Designing a minibinder against a mycobacterial DUF222 protein

The target is a DUF222 domain-containing protein from Mycobacteriaceae: MHPIDRLEMLFGDLAELTAQRNAIDARIVEIAAEIDRDNLRGFTGARSMSALIAWKTGTTKRNADTVVAIAERLEEFPRCIEALREGRLSLDQVGVIAEGAADGSDAHYAQLAAGATVNHCVPRSNSHRDRNRNTNPRRLSGP

The starting binder has 63 residues: MLSPEQRAEFNVYLDLARQAGESMSDEQFDAFFQEMVDFMREFFGADIDEEEQYRELRRVANE

The predicted pose of the binder on its target:
Amino acid sequence: MHPIDRLEMLFGDLAELTAQRNAIDARIVEIAAEIDRDNLRGFTGARSMSALIAWKTGTTKRNADTVVAIAERLEEFPRCIEALREGRLSLDQVGVIAEGAADGSDAHYAQLAAGATVNHCVPRSNSHRDRNRNTNPRRLSGP
Amino acid sequence: MLSPEQRAEFNVYLDLARQAGESMSDEQFDAFFQEMVDFMREFFGADIDEEEQYRELRRVANE
Repeated sequence: MHPIDRLEMLFGDLAELTAQRNAIDARIVEIAAEIDRDNLRGFTGARSMSALIAWKTGTTKRNADTVVAIAERLEEFPRCIEALREGRLSLDQVGVIAEGAADGSDAHYAQLAAGATVNHCVPRSNSHRDRNRNTNPRRLSGP
Repeated sequence: MLSPEQRAEFNVYLDLARQAGESMSDEQFDAFFQEMVDFMREFFGADIDEEEQYRELRRVANE
């Protein structure tokens, strides 16, 4: 198999696996929210939700903090969580939204991120974008 | 002049732009920026300096 063809296959596999991981992350966030909402952590001995999630998922403290941040505001961001579940947003993207975004911004960020930050678009034909930046810049209409 | 609450909101856009990096086309980036401006003005009544905020977002996306 030609190396470039092999690379394209591997990128396709990565895209599928990351979408599946995002769906799993959405379920983990939902579980964390249920544990937190129903005050179930106390039965576990864990001193914080982040410690509990890191322990039970075998992930870093940073990853667990992200999960918990989203879980704490889950009811505020149902569209962003749906986007995570469907693989359109990553855990980290929803995490930064949950950490800083105003209440009531769910539809905005779900729409914004899906339109502007959809994780991949395998370029079919982007040779016109392969120029060197050595010539006069072309102006595009600004907003 | 962004209030602390508005700055926190703008920081969400900075983080999203940083995560997207070079994956956005110029058209996608301009749309992303305009959506931010419209939301910040409508939701917060924010006084957005478009040139300054655009440059900051573009710089972070290119990091």

The site centres on two helical stretches of the target, Asp92 to Gly100 and His108 to Ala116, and the loop between them. The binder meets it with helices 1 and 2. Below, residues numbered up to 63 are the binder's, and higher numbers are the target's. All structures and binding outcomes here are computer predictions, not measurements.

Each round alters the best design so far, called the reference, and is compared with it.

1. What does Glu9→Asn + Phe33→Val + Glu35→Ser do to the starting design? Prediction: Binding is predicted to improve greatly, and this variant becomes the reference. In helix 1, Asn9 keeps glutamate's hydrogen bonds to target Tyr109 and the Ala102 backbone, where a shorter, neutral amide may fit better. In helix 2, Ser35 gives up most of the contact with Leu112, while position 33 has no lasting contact either way. The binder shifts and Val12 gains packing against Val96, but no substitution can be credited alone.

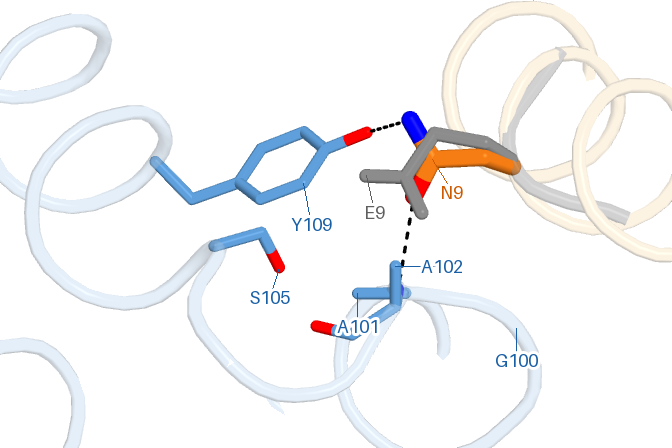
Glu9→Asn near target Ala102 and Tyr109, with the old side chain gray, the new one orange and target residues blue. Here and below, any dashes link polar atoms that lie close in one sampled model; the description keeps to bonds found in a majority of the models.

2. How does Ala20→Val + Glu22→Asp + Phe44→Tyr fare? Prediction: The set is predicted to impair binding severely. Unlike alanine, Val20 grazes target Gln93 and Val118, while Tyr44 loosens phenylalanine's contact with Ala102. Loop position 22 stays unengaged. Added bulk may explain why the binder moves and Gln19 loses its hydrogen bond to the Asp92 backbone.

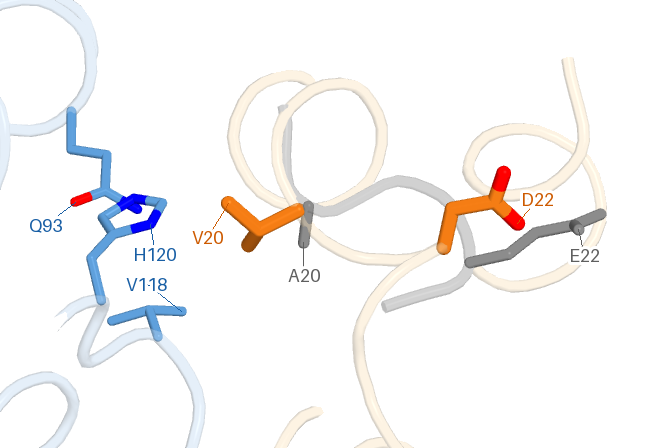
Ala20→Val and Glu22→Asp with target Gln93, Val118 and His120.

3. What follows from Glu5→Trp + Phe32→Leu + Asn62→Asp? Prediction: Binding is expected to be greatly impaired. No reliable bound arrangement emerges, so only the old contacts offer clues. Glu5 rests on target Ala102, and Phe32 on Leu112, Thr117 and Val118, a patch that leucine may cover less well. Asn62 has no stable contact.

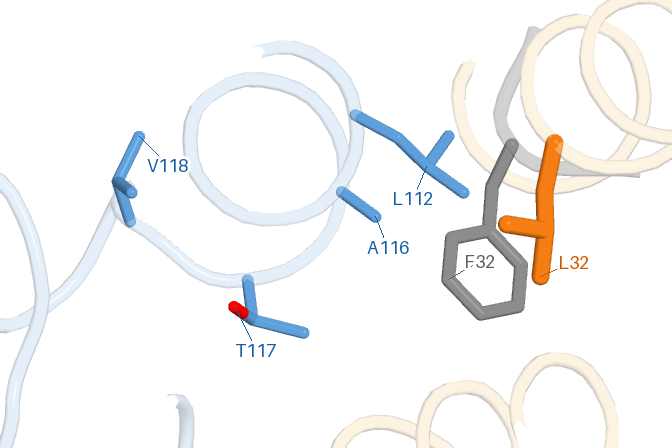
Phe32→Leu with target Leu112, Thr117 and Val118.

4. What about Ala20→Ser + Glu22→Leu + Phe39→Met? Prediction: These are predicted to impair binding sharply, and the binder's placement becomes uncertain. Of the original residues, only Phe39 in helix 2 steadily engages the target, at Ser105 and His108. Flexible methionine may be a poor substitute for its flat ring.

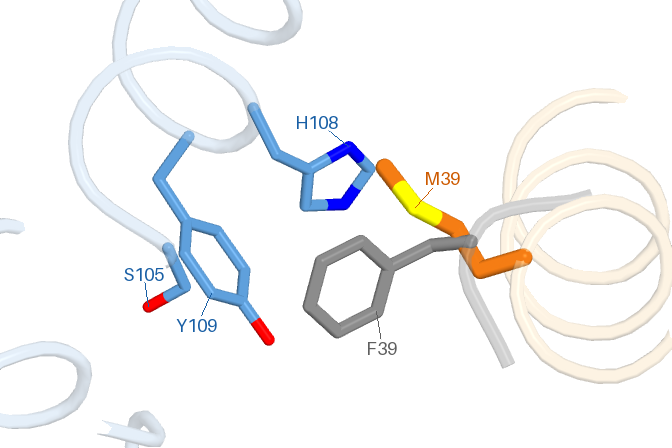
Phe39→Met, overlaid on the reference pose, with target Ser105 and His108.

5. Does Gln19→Asn + Asn62→Asp change binding? Prediction: The pair is predicted to impair it greatly. Gln19 lies against target Asp92 and hydrogen-bonds to its backbone, whereas Asn19 holds no contact in the shifted complex. Position 62 is unengaged in both, which suggests that the shorter reach at 19 is responsible.

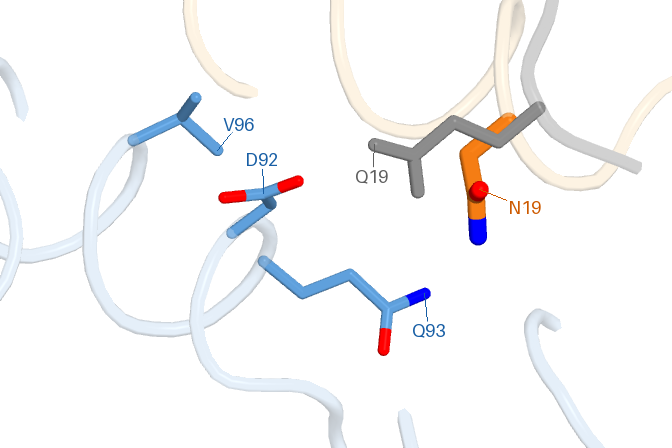
Gln19→Asn with target Asp92, Gln93 and Val96.

6. What comes of Glu22→Val + Ser23→Val + Phe43→Tyr? Prediction: Modelled binding is heavily impaired, with no dependable structure to inspect. In the reference, Phe43 sits against target Ala102 and Gly104, where an added hydroxyl may be awkward. Positions 22 and 23 lack stable contacts, although branched valines could strain their loop.

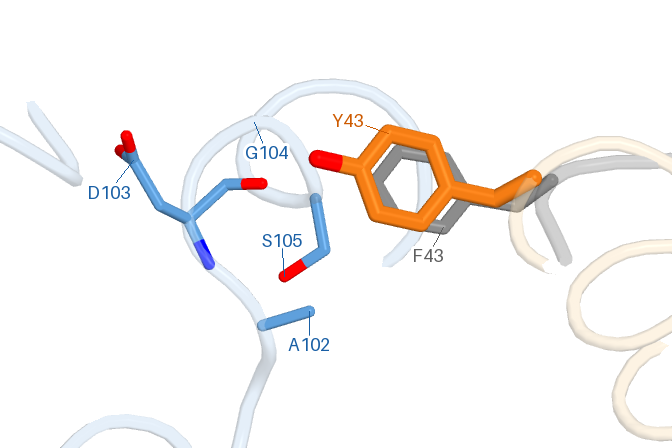
Phe43→Tyr, overlaid on the reference pose, with target Ala102 to Ser105.

7. How does Ala8→Glu + Glu22→Gln compare? Prediction: It is predicted to impair binding severely, and the complex cannot be modelled with confidence. Ala8 just brushes target Gly100, so a long, charged replacement might be hard to accommodate. Glu22 has no steady contact to lose.

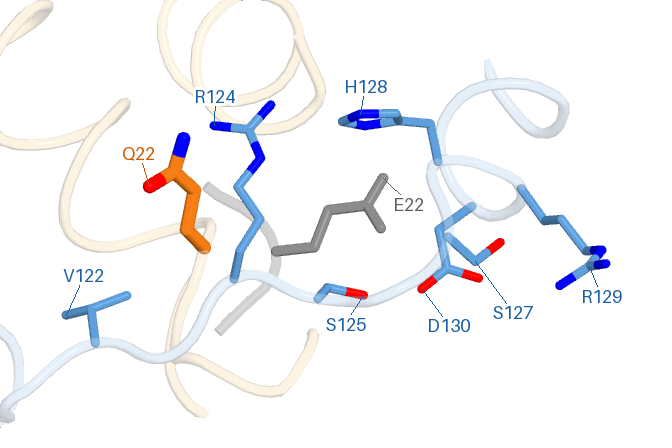
Glu22→Gln, overlaid on the reference pose, with target Arg124, His128 and Arg129.

8. What is the effect of Leu16→Val + Ser35→Lys? Prediction: Binding is computed to be far weaker, and the new contacts are uncertain. Leu16 nestles against target Gln93, Val96 and Tyr109, which shorter valine may fail to span. Lysine also adds bulk and charge where Ser35 skims His108 and Leu112.

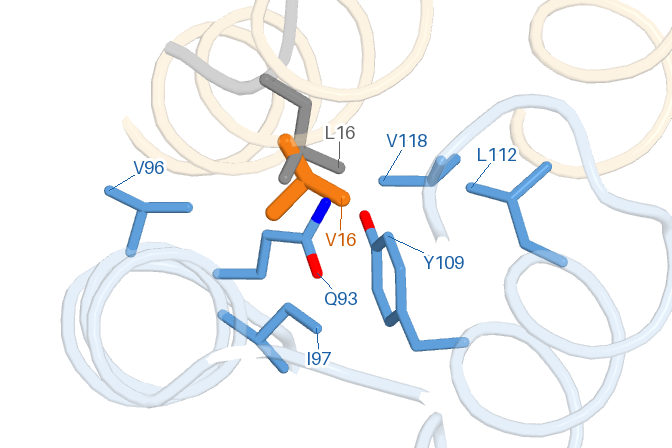
Leu16→Val, overlaid on the reference pose, with target Gln93, Val96 and Tyr109.

9. What happens with Arg55→Leu + Asn62→Phe? Prediction: This pair is predicted to impair binding. The binder shifts, but neither helix 3 position holds a target contact before or after, so the contacts leave the result unexplained.

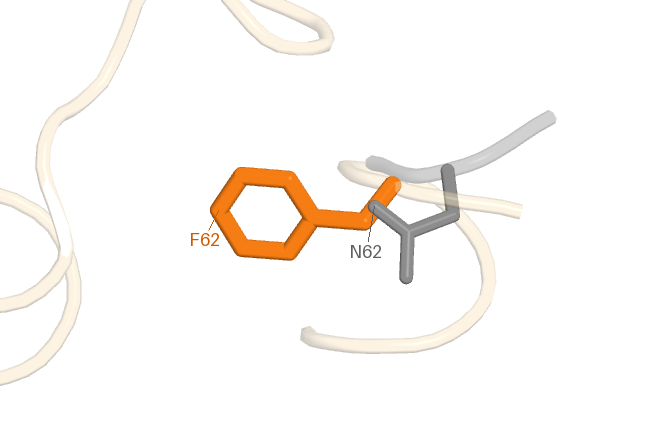
Asn62→Phe, with no target residue close enough to draw.

10. Where does Val12→Met + Tyr54→Lys + Asn62→Asp lead? Prediction: A large impairment of binding is predicted, with no trustworthy placement. Val12 fits among target Val96, Ile97, Gly100 and Tyr109, where methionine may be too long. Replacing Tyr54 in helix 3 also removes an aromatic partner for Leu140.

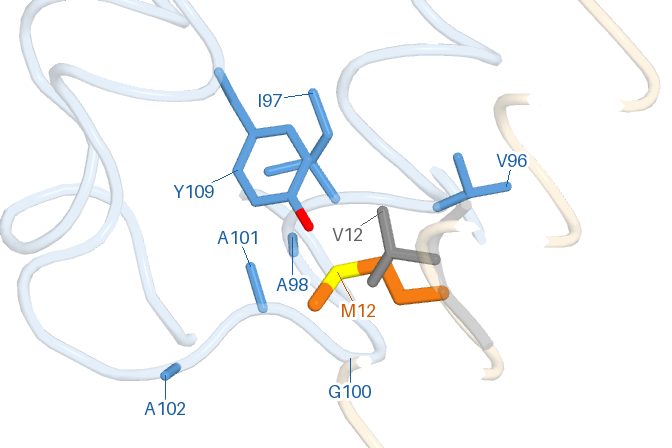
Val12→Met, overlaid on the reference pose, with target Val96, Ile97, Gly100 and Tyr109.

11. How does Asn9→Ser + Glu22→Tyr + Ser35→Ile perform? Prediction: Together they are predicted to impair binding greatly, leaving the bound geometry unresolved. Serine may be too short to reproduce Asn9's hydrogen bonds to target Ala102 and Tyr109. The other positions had little or no contact, but their larger replacements could contribute.

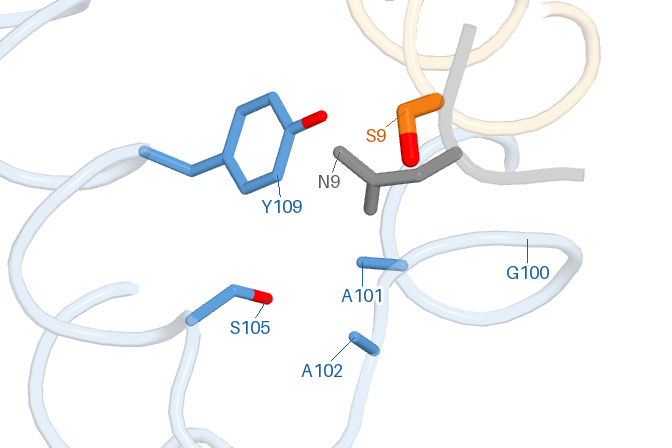
Asn9→Ser, overlaid on the reference pose, with target Ala102 and Tyr109.

12. What does Leu16→Phe + Gln19→Asp bring? Prediction: Predicted binding falls steeply. In the shifted complex, Phe16 meets target Ile97 instead of leucine's partners Gln93, Val96 and Tyr109. Asp19 loses glutamine's hold on Asp92, plausibly because it is shorter and shares that residue's negative charge.

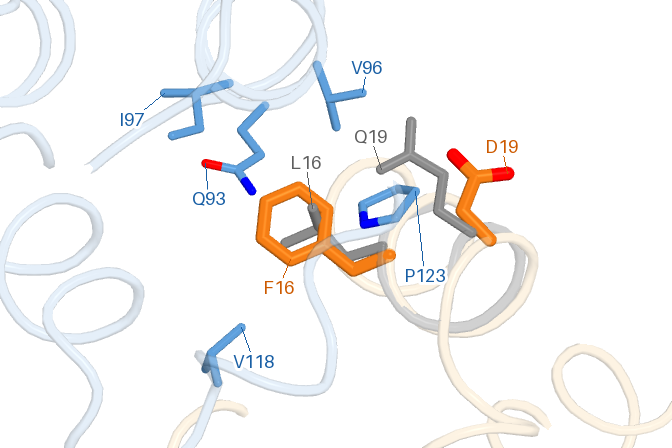
Leu16→Phe and Gln19→Asp with target Gln93, Val96 and Ile97.

13. Does Val12→Ile + Glu22→His + Glu50→Phe make a difference? Prediction: It is predicted to impair binding severely. Ile12 keeps valine's partners and adds target Ala101, His22 stays unengaged, and Phe50 loses faint contacts with Ser141 and Pro143. As the binder moves, Asn9 gains a hydrogen bond to the Gly100 backbone, but Leu16 leaves Tyr109 and Gln19 loses its bond to Asp92. Extra bulk at 12 may disturb packing further along the helix.

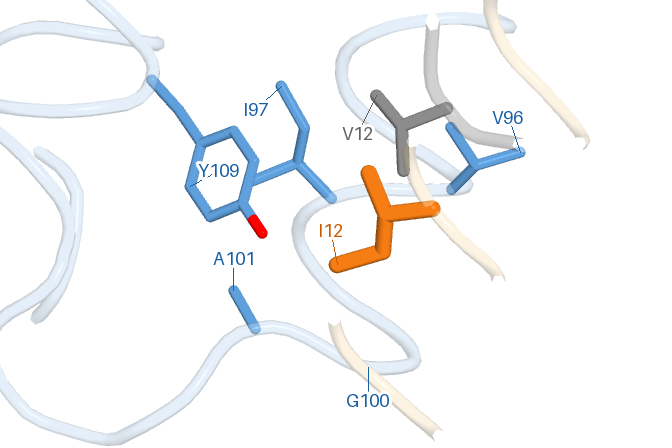
Val12→Ile with target Val96, Ile97, Ala101 and Tyr109.

14. What results from Ala8→Ile + Glu63→Pro? Prediction: Binding is expected to be strongly impaired. Ile8 presses on target Gly100, which alanine only grazed, while terminal position 63 remains unengaged. The binder shifts and Gln19's hydrogen bond to Asp92 disappears, so a local gain may come at the expense of overall fit.

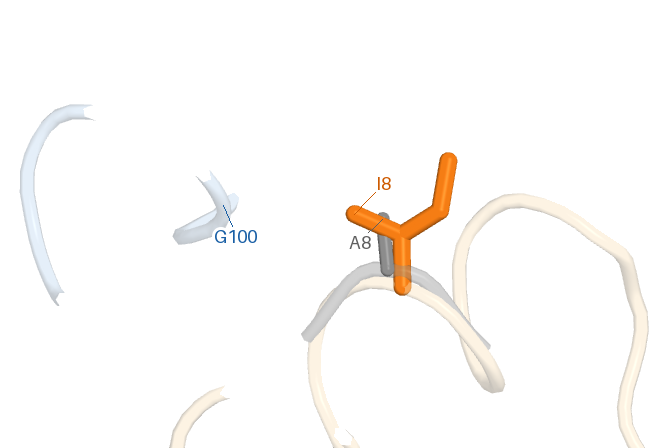
Ala8→Ile with target Gly100.

15. How does Gln19→Leu + Met36→Leu fare? Prediction: The pair is predicted to improve binding, and both substitutions enter the reference. Leu19 trades the hydrogen bond to target Asp92 for packing across Asp92, Gln93 and Val96. Position 36 has no stable contact either way, so this nonpolar coverage is the likelier cause, though it is not tested alone. With the accompanying shift, Phe39 gains Tyr109 and Phe43 gains Ser105, while Phe44 leaves Ala102.

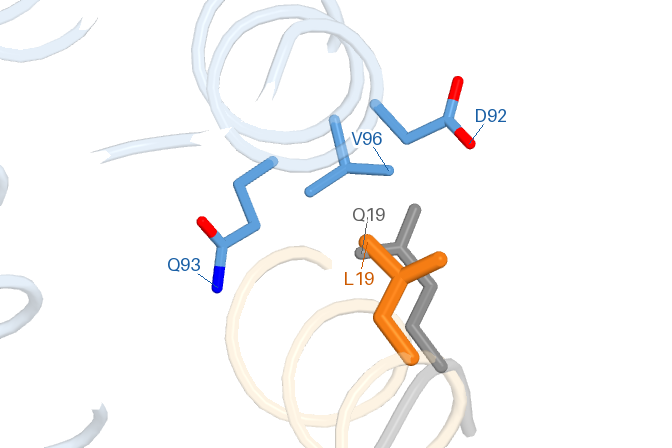
Gln19→Leu with target Asp92, Gln93 and Val96.

16. What about Glu5→Asp + Val12→Ala + Phe43→Ile? Prediction: These are predicted to impair binding greatly, and no convincing complex emerges. All three shrink contacting side chains: Glu5 on target Ala102, Val12 among Val96, Ile97, Gly100 and Tyr109, and Phe43 on the target loop. Lost packing is a plausible cause.

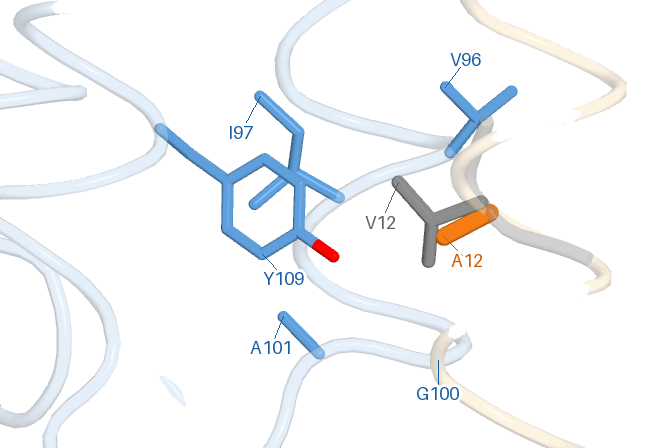
Val12→Ala, overlaid on the reference pose, with target Val96, Ile97, Gly100 and Tyr109.

17. What follows from Asp15→Glu + Gln53→Ala? Prediction: Binding is predicted to improve, making this the reference. Glu15 lies against target Val96 as aspartate did, and its extra methylene may suit that nonpolar neighbour while holding the charge further away. Phe44 regains Ala102. Position 53 has no steady contact, though helix-friendly alanine might help indirectly.

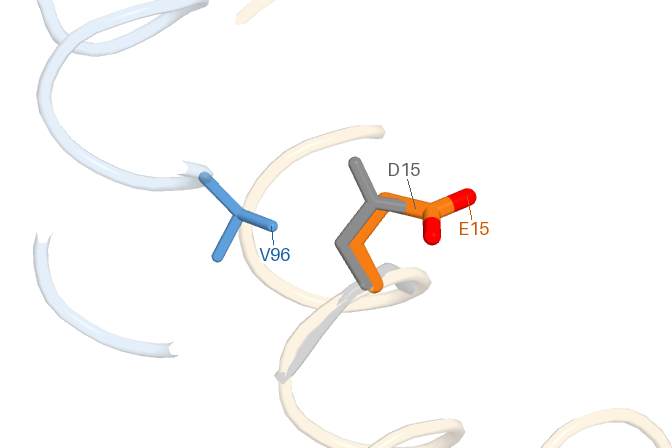
Asp15→Glu with target Val96.

18. How does Glu15→Asp + Leu19→Ile + Phe43→Ile compare? Prediction: The combination is predicted to impair binding. Positions 15 and 19 keep their partners despite a shift, but Ile43 loses phenylalanine's contacts with target Ala102, Gly104 and Ser105. The missing ring is a likely factor, although reversing the substitution at 15 could also matter.

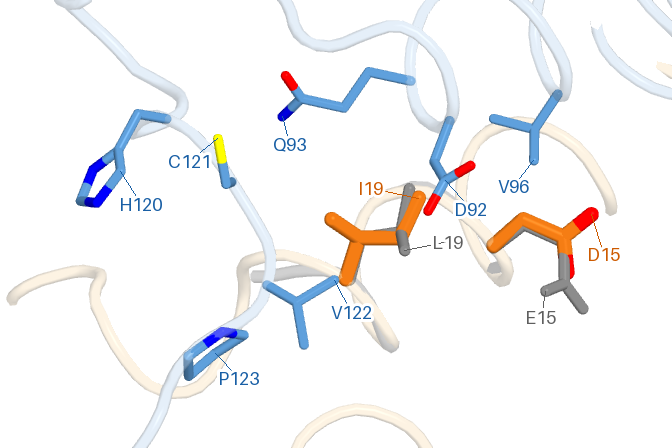
Glu15→Asp and Leu19→Ile with target Asp92, Gln93 and Val96.

19. What happens with Phe43→Glu + Val60→Ala? Prediction: Impaired binding is predicted. The binder shifts, and Glu43 merely skims target Asp103 where phenylalanine covered Ala102, Gly104 and Ser105. Lost packing and neighbouring negative charges may both count against it. Position 60 has no lasting contact in either design.

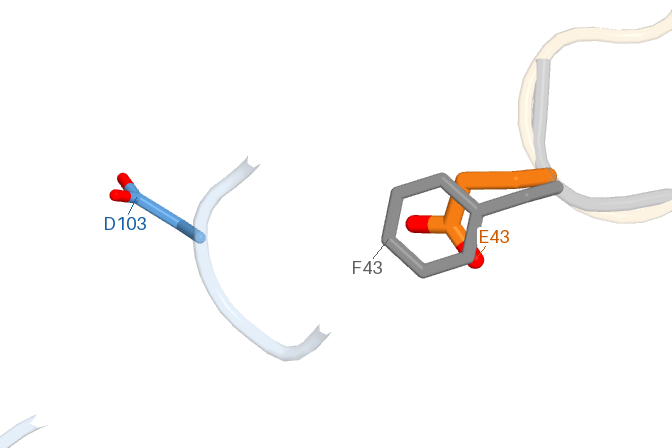
Phe43→Glu with target Asp103.

The best design overall comes from round 17 and is predicted to bind far better than the start. It carries Glu9→Asn + Asp15→Glu + Gln19→Leu + Phe33→Val + Glu35→Ser + Met36→Leu + Gln53→Ala.

Its sequence is: MLSPEQRANFNVYLELARLAGESMSDEQFDAFVQSLVDFMREFFGADIDEEEAYRELRRVANE

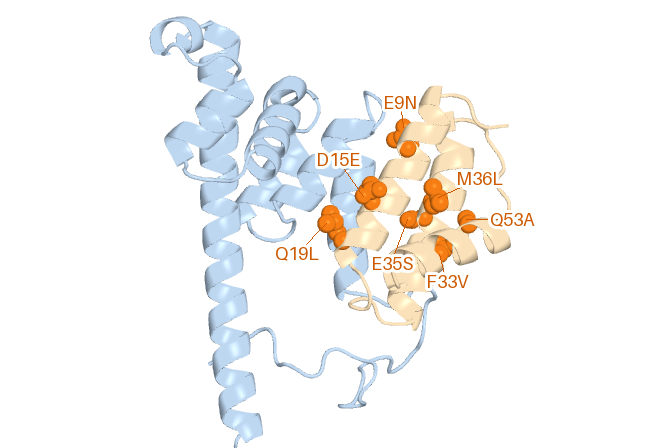
The final complex, with the target pale blue, the binder pale orange and side chains that differ from the start as orange spheres.

What does this target want from a binder? The predictions favor a closely fitted nonpolar stripe on helix 1, with Val12, Leu16 and Leu19 around target Val96 and Glu15 alongside. Polar anchors accompany it: Asn9 hydrogen-bonds to target Tyr109 and the Ala102 backbone, while Tyr13 and Gln28, neither of them varied, bond to His108 and the Ala116 backbone respectively. On helix 2 they favor aromatic rings, with Phe32 on target Leu112, Phe39 on Ser105, His108 and Tyr109, and Phe43 and Phe44 on the loop around Ala102.

They disfavor resizing Val12 or Leu16, enlarging Ala8, putting short polar side chains at 19, and replacing the contacting phenylalanines. Because every round combines substitutions, these preferences for individual positions remain inferences.